# Designing a minibinder against a Nocardioides peptidase M41 protein

The target is a peptidase M41 domain-containing protein from Nocardioides, possibly a single domain of it.

Target sequence: MTSEGSIEKGRFVGERGPVPISPATAHHEAGHAMACEHFGLGWVIHAPNDEENFMGQTQPVRLGPPLEGFTLEDAVVIAMSGWAAECHHLGNWEDPYVREGAEHDFIELDALDEERRDPVTERAKALVDVEWKRVKEIADDMLRRFG

Starting binder sequence: SPEPNAVILALALLMARYLIRKRKASGESPEEIVDEVIEKYGPKVPDENLEEFREAVEKMVAL

A model of the two together, with the target as the first chain:
Amino acid sequence: MTSEGSIEKGRFVGERGPVPISPATAHHEAGHAMACEHFGLGWVIHAPNDEENFMGQTQPVRLGPPLEGFTLEDAVVIAMSGWAAECHHLGNWEDPYVREGAEHDFIELDALDEERRDPVTERAKALVDVEWKRVKEIADDMLRRFG
Amino acid sequence: SPEPNAVILALALLMARYLIRKRKASGESPEEIVDEVIEKYGPKVPDENLEEFREAVEKMVAL
């Protein structure tokens, strides 16, 4: 008999707009959401907003006091997991358009000392690879709701 | 300690992304967006890290 645990899961907020999200965007946001779950955070994925030409965005949800053992590198892994999931979905780690669209993720990477950046990038890629089933589940749910 | 403060800074940046992207899409000026982000999320950032937080927000807004 497994012990009872309550983990607040992620949720989608907002309504389907006239512009459907793309599979690439869905996997990008699902990468962020999976990484949040990995570190014990909740998440919210916001619907695109056509009036403001705004695509969906994953927002971590902190549950109470600061997380014990959660590090700057862990936070950067969450940020980089969006980029990594999109690359994984497209089958190309070096896609310049994915890189351009993920510049906000790379700002978080830049918060690390230079020698820490490549190892953390590789952590995000490895996490996405190991948890690809979960990324795909979240992305599929996002596409059903907003696609 | 520096590590716990850096974690709080990184979480604040992750939380602020939604607001930044929404306001850029609506055409607000960079200065207005930065000020709004600092007003909403700055209270979550330790005082000694507010300058670093502002610089990072400015970079995100500039993208």

All structures and binding effects here are computed predictions, not experimental measurements.

## 1. What does R17F do to the starting design?

R17 sits in the binder's first helix and has no assignable contacts, because the starting design cannot be docked reliably. With phenylalanine there, the design ranks worse. Trading a charge for an aromatic ring leaves the placement uncertain, so contacts offer no explanation. The starting design remains the incumbent.

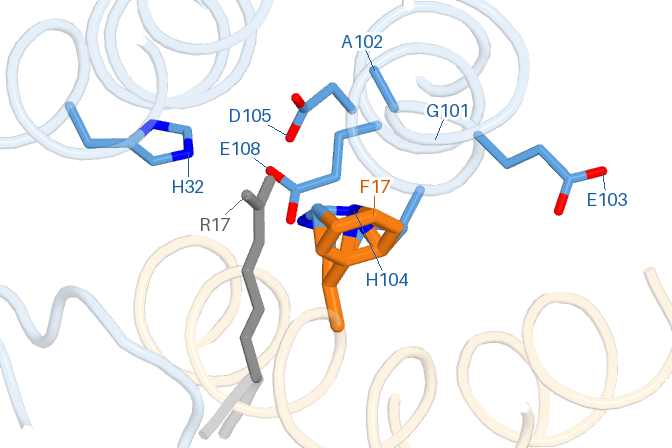
R17F, with the old side chain in gray, the new one in orange and target residues including H104, D105 and E108 in blue. Only one of the repeated predictions is pictured each time, with dashes for its possible hydrogen bonds; the text counts only contacts that most of the models share.

## 2. How does L13Q/M15T/L63T fare?

Polar side chains replace the binder's L13 and M15 in helix 1 and its last residue, L63, none of which has known partners. Predicted affinity falls. The variant gives up hydrophobic surface without finding a definite position on the target, and no single mutation can be blamed. All three are discarded.

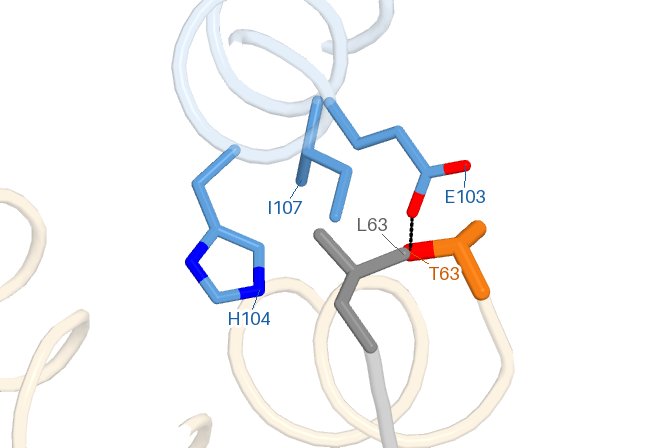
L63T beside target E103, H104 and I107.

## 3. What happens with L11V/L13T/L14K?

Three leucines in the binder's first helix change, all without established contacts. The result ranks worse and is set aside. Its placement is still unresolved. Valine and threonine branch close to the backbone and suit helices less well than leucine, which may contribute.

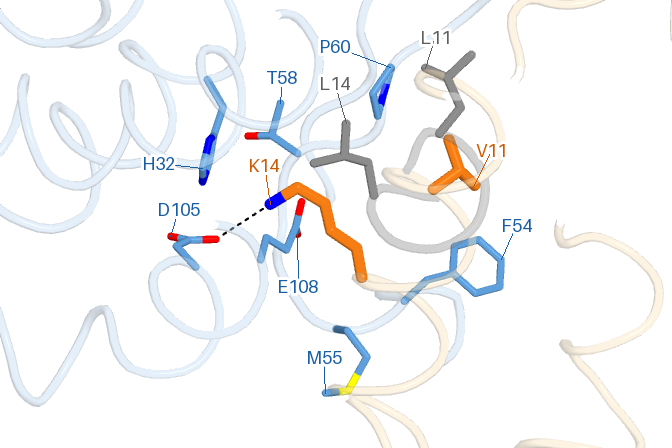
L14K and L11V with target residues including H32, P60 and E108.

## 4. Does L14V/R21W/A56Y make a difference?

This trial shrinks the binder's L14 and puts large aromatics at R21 in helix 1 and A56 in helix 3, positions whose partners are unknown. The combination is predicted to diminish binding. No dependable arrangement emerges to show why, and the incumbent stays.

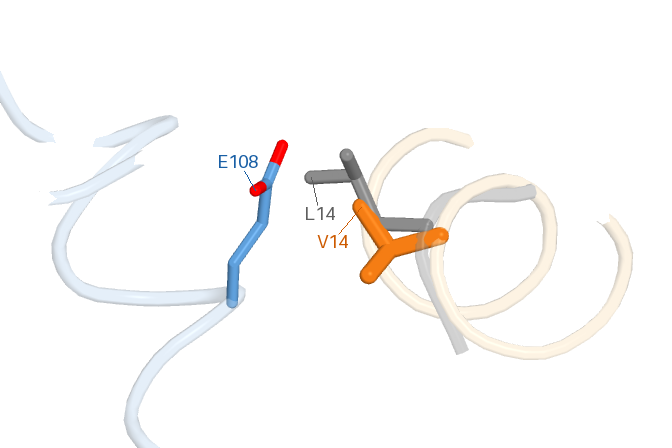
L14V near target E108, with the old binder overlaid on the new pose.

## 5. What is the effect of V7T?

The binder's V7, early in helix 1, also has no defined partner. Swapping one of its methyl groups for a hydroxyl makes the design rank far better, and a well-defined complex appears.

T7 rests against target F70, T71 and L72 and forms a hydrogen bond to the L72 backbone. Threonine has nearly the shape of valine, so this bond, which valine's side chain cannot make, is probably what helps fix the helix in place. V7T is carried forward.

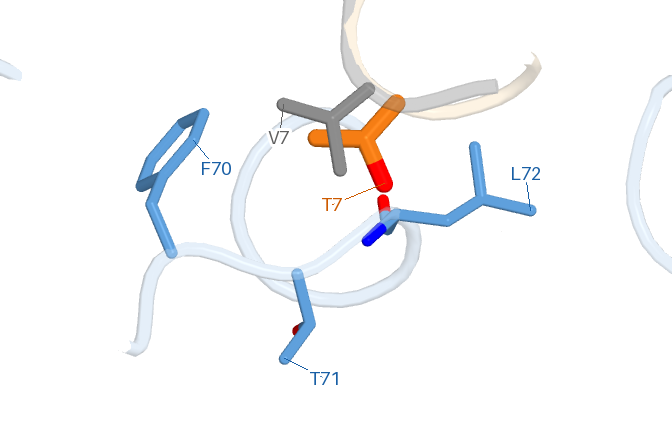
V7T beside target F70, T71 and L72.

## 6. What comes of T7W/A10Y?

The binder's T7 holds that backbone bond, while A10, one turn along, only grazes target L72, A75 and E108. With aromatics at both positions, predicted affinity falls steeply. The binder can no longer be placed with confidence. Losing the hydroxyl and crowding a close approach between the proteins are both plausible causes. The pair is rejected.

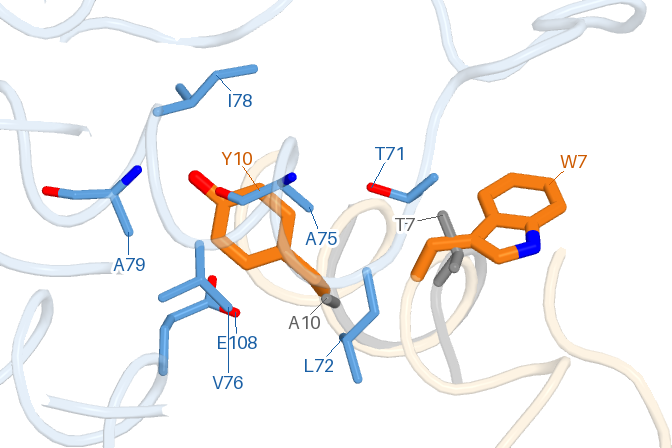
T7W and A10Y overlaid on the earlier pose, near target T71, L72, A75 and E108.

## 7. How does the design respond to L14M/M15E?

The binder's L14 nestles among target P60, A75, I78, A79 and E108, with a backbone hydrogen bond to E108. Its neighbor M15 has a backbone bond to target Q59 and lies against target R62 and L63.

The modelled interface deteriorates badly and the docking becomes uncertain, so neither mutation is kept. Flexible methionine may fill the pocket less snugly, or glutamate may fit poorly next door; the trial cannot separate the two.

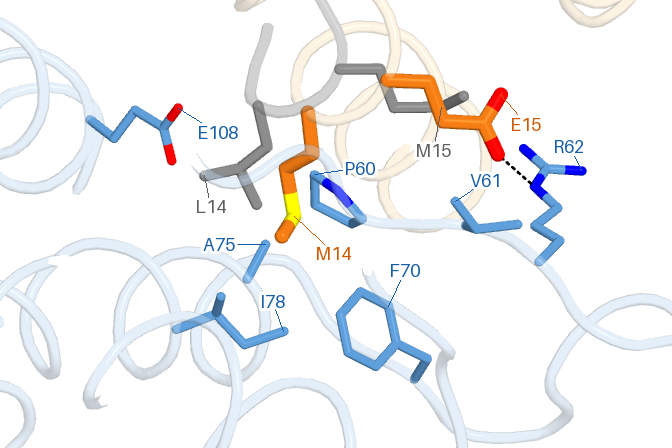
L14M and M15E with target residues including P60, R62, A75 and I78.

## 8. Where does A12L/L14D/R21H lead?

In helix 1, the binder's A12 makes no lasting target contact, L14 fills its largely hydrophobic pocket, and R21 touches target F54 and hydrogen-bonds to Q57. The variant ranks far worse and is dropped. No clear binding position survives. Burying aspartate among nonpolar residues and near target E108 would be costly, though the other mutations may share the blame.

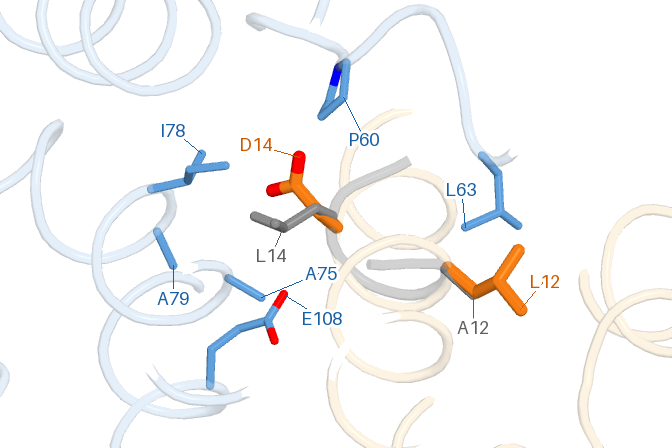
L14D and A12L overlaid on the earlier pose, with target P60, A75, I78 and E108.

## 9. What about E3Y/L11N/L14K?

The binder's E3 touches target L72 and forms a salt bridge with R116, L11 leans on target L63, and L14 occupies the pocket. Together the mutations are predicted to diminish binding severely, and the incumbent stands.

The complex loses its definition. Tyrosine cannot keep the salt bridge, and two leucines turn polar. Lysine might seem a match for target E108, but the mostly nonpolar surroundings probably disfavor it.

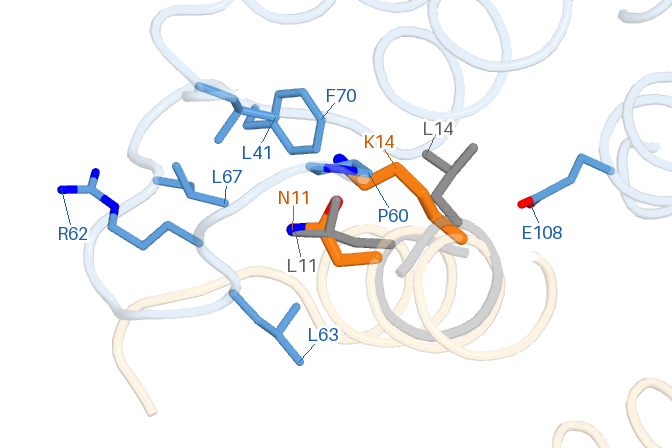
L14K and L11N overlaid on the earlier pose, near target P60, L63, F70 and E108.

## 10. What does M15F/K44N/M60F change?

The binder's M15 meets target Q59, R62 and L63. K44 in helix 2 brushes target L63, and M60 in helix 3 sits against target H104 and I107. Predicted affinity drops sharply, and the set is abandoned. The binder has no settled placement. Rigid rings may not fit where methionines can bend, although nothing isolates that effect.

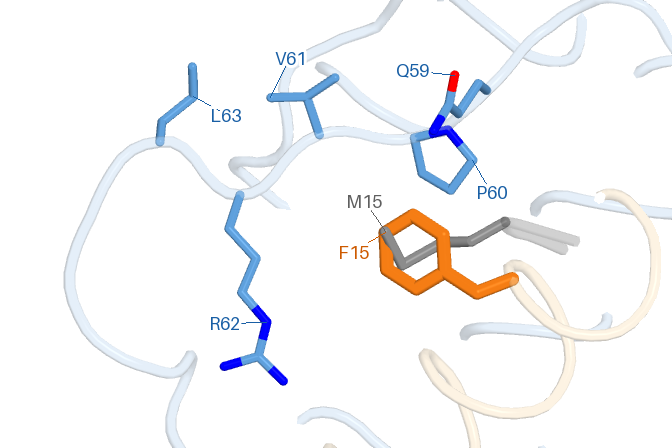
M15F beside target Q59, P60, R62 and L63.

## 11. How does L11M/L14F/K59R turn out?

The binder's L11 touches only target L63, L14 lies in the pocket around target I78, and K59 in helix 3 just reaches target I107. The modelled interface improves greatly, and this variant becomes the incumbent.

M11 now contacts target P60, F70 and A75. F14 retains target P60, I78, A79 and the backbone bond to E108, and also reaches H32. R59 lies against target I107 and forms a salt bridge with D110. Elsewhere, binder Y41 picks up target L63. Fuller hydrophobic packing and the new charge pair could each help, and the credit belongs to the set.

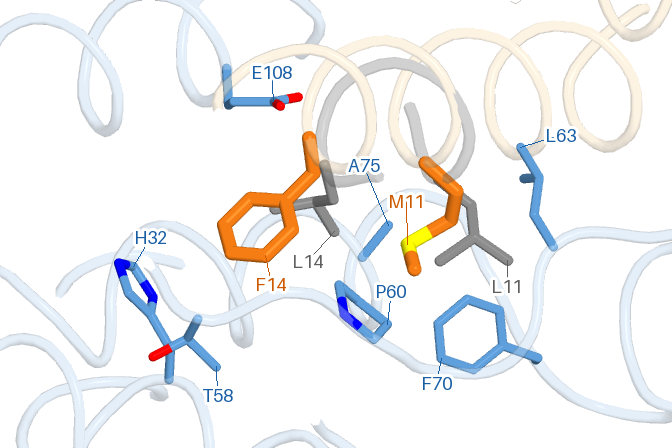
L14F and L11M with target residues including H32, P60, F70 and A75.

## 12. What follows from M11I/F14L?

The binder's M11 and F14 share a target surface formed by H32, P60, F70, A75, I78 and A79. With isoleucine and leucine in their places, the design ranks far worse, so M11 and F14 stay.

I11 touches target L63 and F70 but misses P60 and A75, and L14 falls short of H32. Binder R17 also loses target Q57, and binder M60 loses target E108. Since R59 is still present, the result suggests that the methionine and phenylalanine pair matters in its own right, probably through its greater reach.

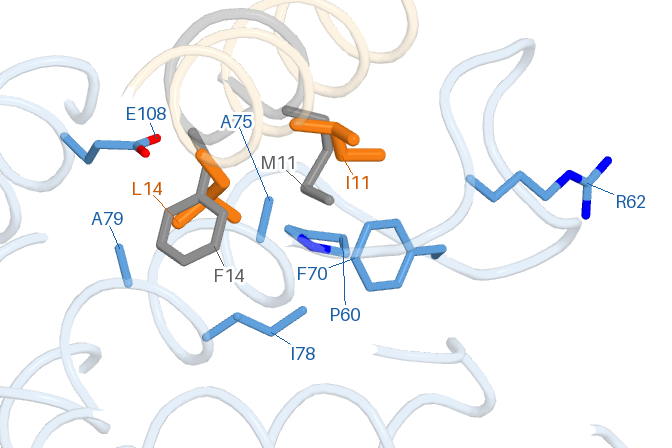
F14L and M11I near target P60, F70, A75, I78 and A79.

## 13. What does A25G do?

The binder's A25, late in helix 1, skims target loop residues E51 and N53. Removing its methyl group leaves predicted affinity essentially unchanged. G25 keeps only a faint contact with E51, suggesting that this edge of the interface contributes little. The incumbent keeps its alanine.

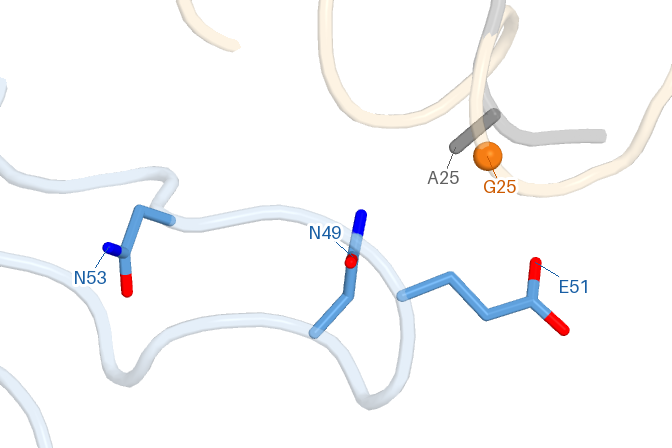
A25G beside target N49, E51 and N53.

## 14. How does R17W/A25Y compare?

Besides the peripheral A25, this trial changes the binder's R17, which touches target Q57 and H104, hydrogen-bonds to the H104 backbone and forms salt bridges with D105 and E108. The pair is predicted to diminish binding greatly and is not adopted.

The docking is no longer reliable. Tryptophan cannot supply the positive charge that suits this acidic patch, which is the likelier cause, though tyrosine's bulk may also matter.

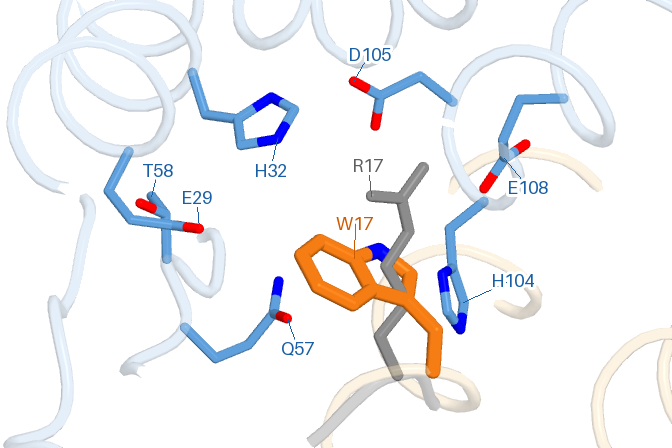
R17W overlaid on the earlier pose, among target Q57, H104, D105 and E108.

## 15. What is the result of M15D/R21K?

The binder's M15 lies along target Q59, P60 and L63, with a backbone bond to Q59. R21 touches target F54 and hydrogen-bonds to Q57 and the G56 backbone. Predicted affinity rises, and both mutations are carried forward.

D15 keeps the backbone bond and adds another hydrogen bond to target Q59. K21 still bonds to target Q57 and now rests against it and H104. Binder M11 gains target I78 and binder Y18 gains target Q59, while binder I8, Y41 and K44 lose their contacts with target P66 or L63.

The helix may sit more closely along the target strand. Glutamate at position 15 belonged to a losing pair in trial 7, so aspartate's shorter length could matter, but the accompanying mutations differ.

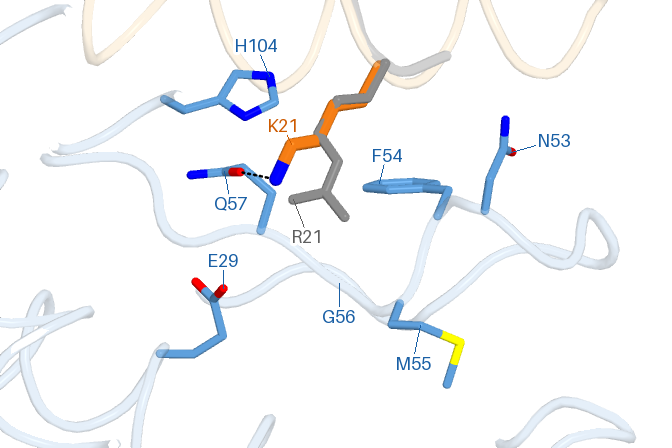
R21K with target residues including F54, G56, Q57 and H104.

## 16. What happens with A6L/L9A/L63V?

The binder's A6 sits against target L72, L9 has no persistent partner, and the terminal L63 rests on target E103, H104 and I107. The modelled interface deteriorates sharply, leaving the incumbent in place.

The binder shifts: L6 only brushes target F70 and T71, A9 remains unengaged, and V63 meets target D110. Binder R17, Y18 and R59 gain contacts, but binder E3 loses target L72 and the R116 salt bridge, and binder T7 loses target T71. Added bulk at position 6 or lost reach at position 63 could be responsible.

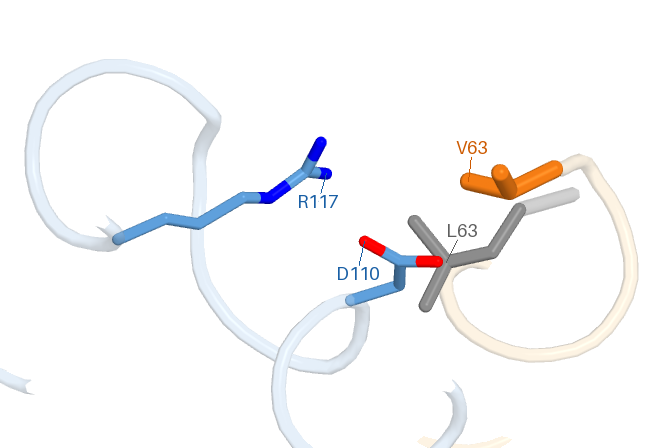
L63V near target D110 and R117, with the old binder overlaid on the new pose.

## 17. What is the effect of E52K?

The binder's E52, in helix 3, has no consistent contact with the target. Reversing its charge makes the design rank far worse, and the mutation is discarded.

K52 makes only glancing contact with target D110, A111 and D113. Meanwhile, binder T7 loses its packing against target L72, and binder M11 loses target A75 and I78. Attraction to the acidic residues may tug the binder out of position, or lysine may disturb the binder's own charge balance.

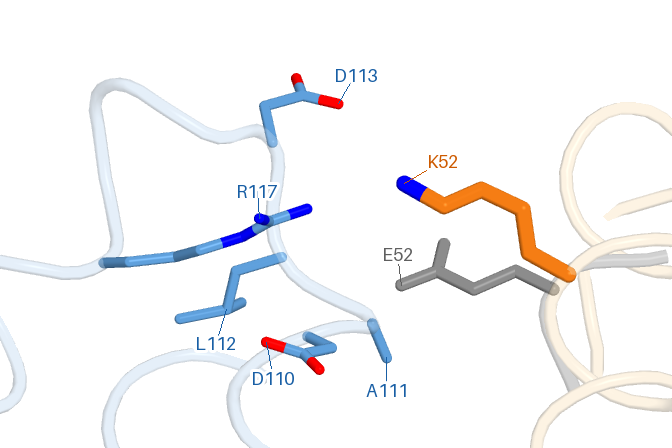
E52K near target D110, A111 and D113, with the old binder overlaid on the new pose.

## 18. What does L63V do alone?

This trial isolates the shortening of the binder's L63, which covers target E103, H104 and I107. Predicted affinity falls a long way, so leucine is retained.

As in trial 16, the binder shifts and V63 ends up at target D110. Binder A10 and M11 find new contacts, but binder E3 and A6 leave target L72, and binder T7 leaves target F70. This mutation is enough for a large loss, suggesting that leucine's reach helps orient the whole binder.

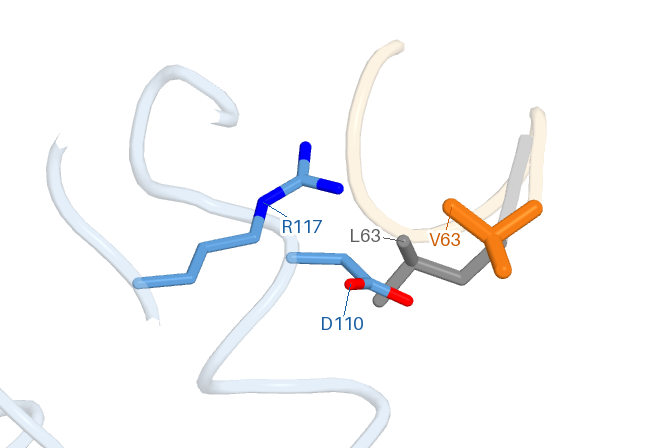
The single mutation L63V beside target D110 and R117, with the old binder overlaid on the new pose.

## 19. How does R23L fare?

The binder's R23, in helix 1, does not regularly touch the target. Leucine here is predicted to diminish binding substantially and is not kept.

L23 makes no lasting contact either, yet binder E3 and T7 lose their packing against target L72, and binder M11 loses target I78. Local contacts do not explain this; an indirect effect on the binder's fold is possible.

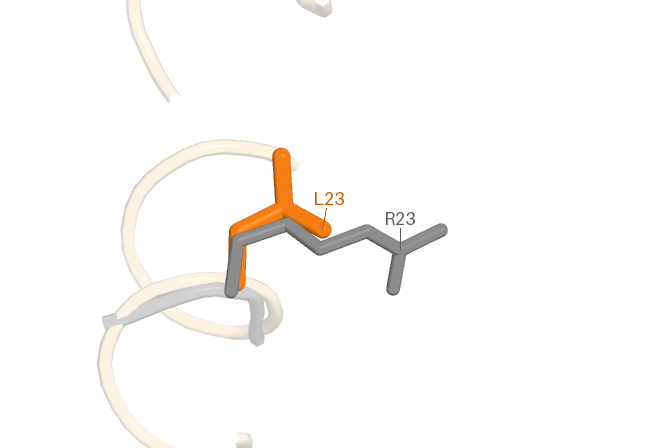
R23L with the old binder overlaid on the new pose and no target residue close enough to draw.

## What does this target want from a binder?

The best design is the incumbent from trial 15. It carries V7T/L11M/L14F/M15D/R21K/K59R, ranks far better than the start and has a confidently predicted interface.

Final binder sequence: SPEPNATILAMALFDARYLIKKRKASGESPEEIVDEVIEKYGPKVPDENLEEFREAVERMVAL

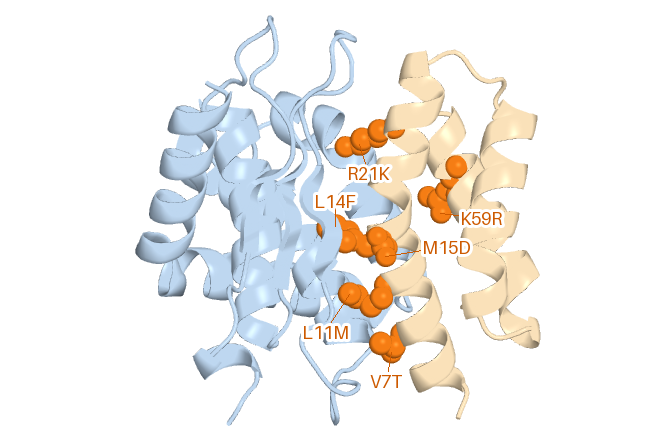
The final complex, with the target in pale blue, the binder in pale orange and side chains that differ from the start as orange spheres.

The predictions favor a first helix anchored by threonine at binder position 7, whose hydroxyl can bond to the target's L72 backbone. Nearby, binder A6 fits against target L72 and binder E3 pairs with target R116. The middle of the helix calls for a long, flexible hydrophobic side chain at 11 and an aromatic one at 14, together covering target H32, P60, F70, A75, I78 and A79.

Farther along, the favored chemistry is largely polar: binder R17 for target D105 and E108, D15 for target Q59, and K21 for target Q57, with binder Y18 lying across target H46, F54, Q57 and Q59. At the binder's other end, R59 pairs with target D110, while M60 and L63 supply hydrophobic contact with target H104 and I107.

The predictions argue against shortening binder L63 to valine. With less certainty, since these mutations came in groups, they also disfavor charge at 14 and bulky rings at 7, 10 or 17. Positions without direct contacts need care too, as both E52K and R23L bring large predicted losses.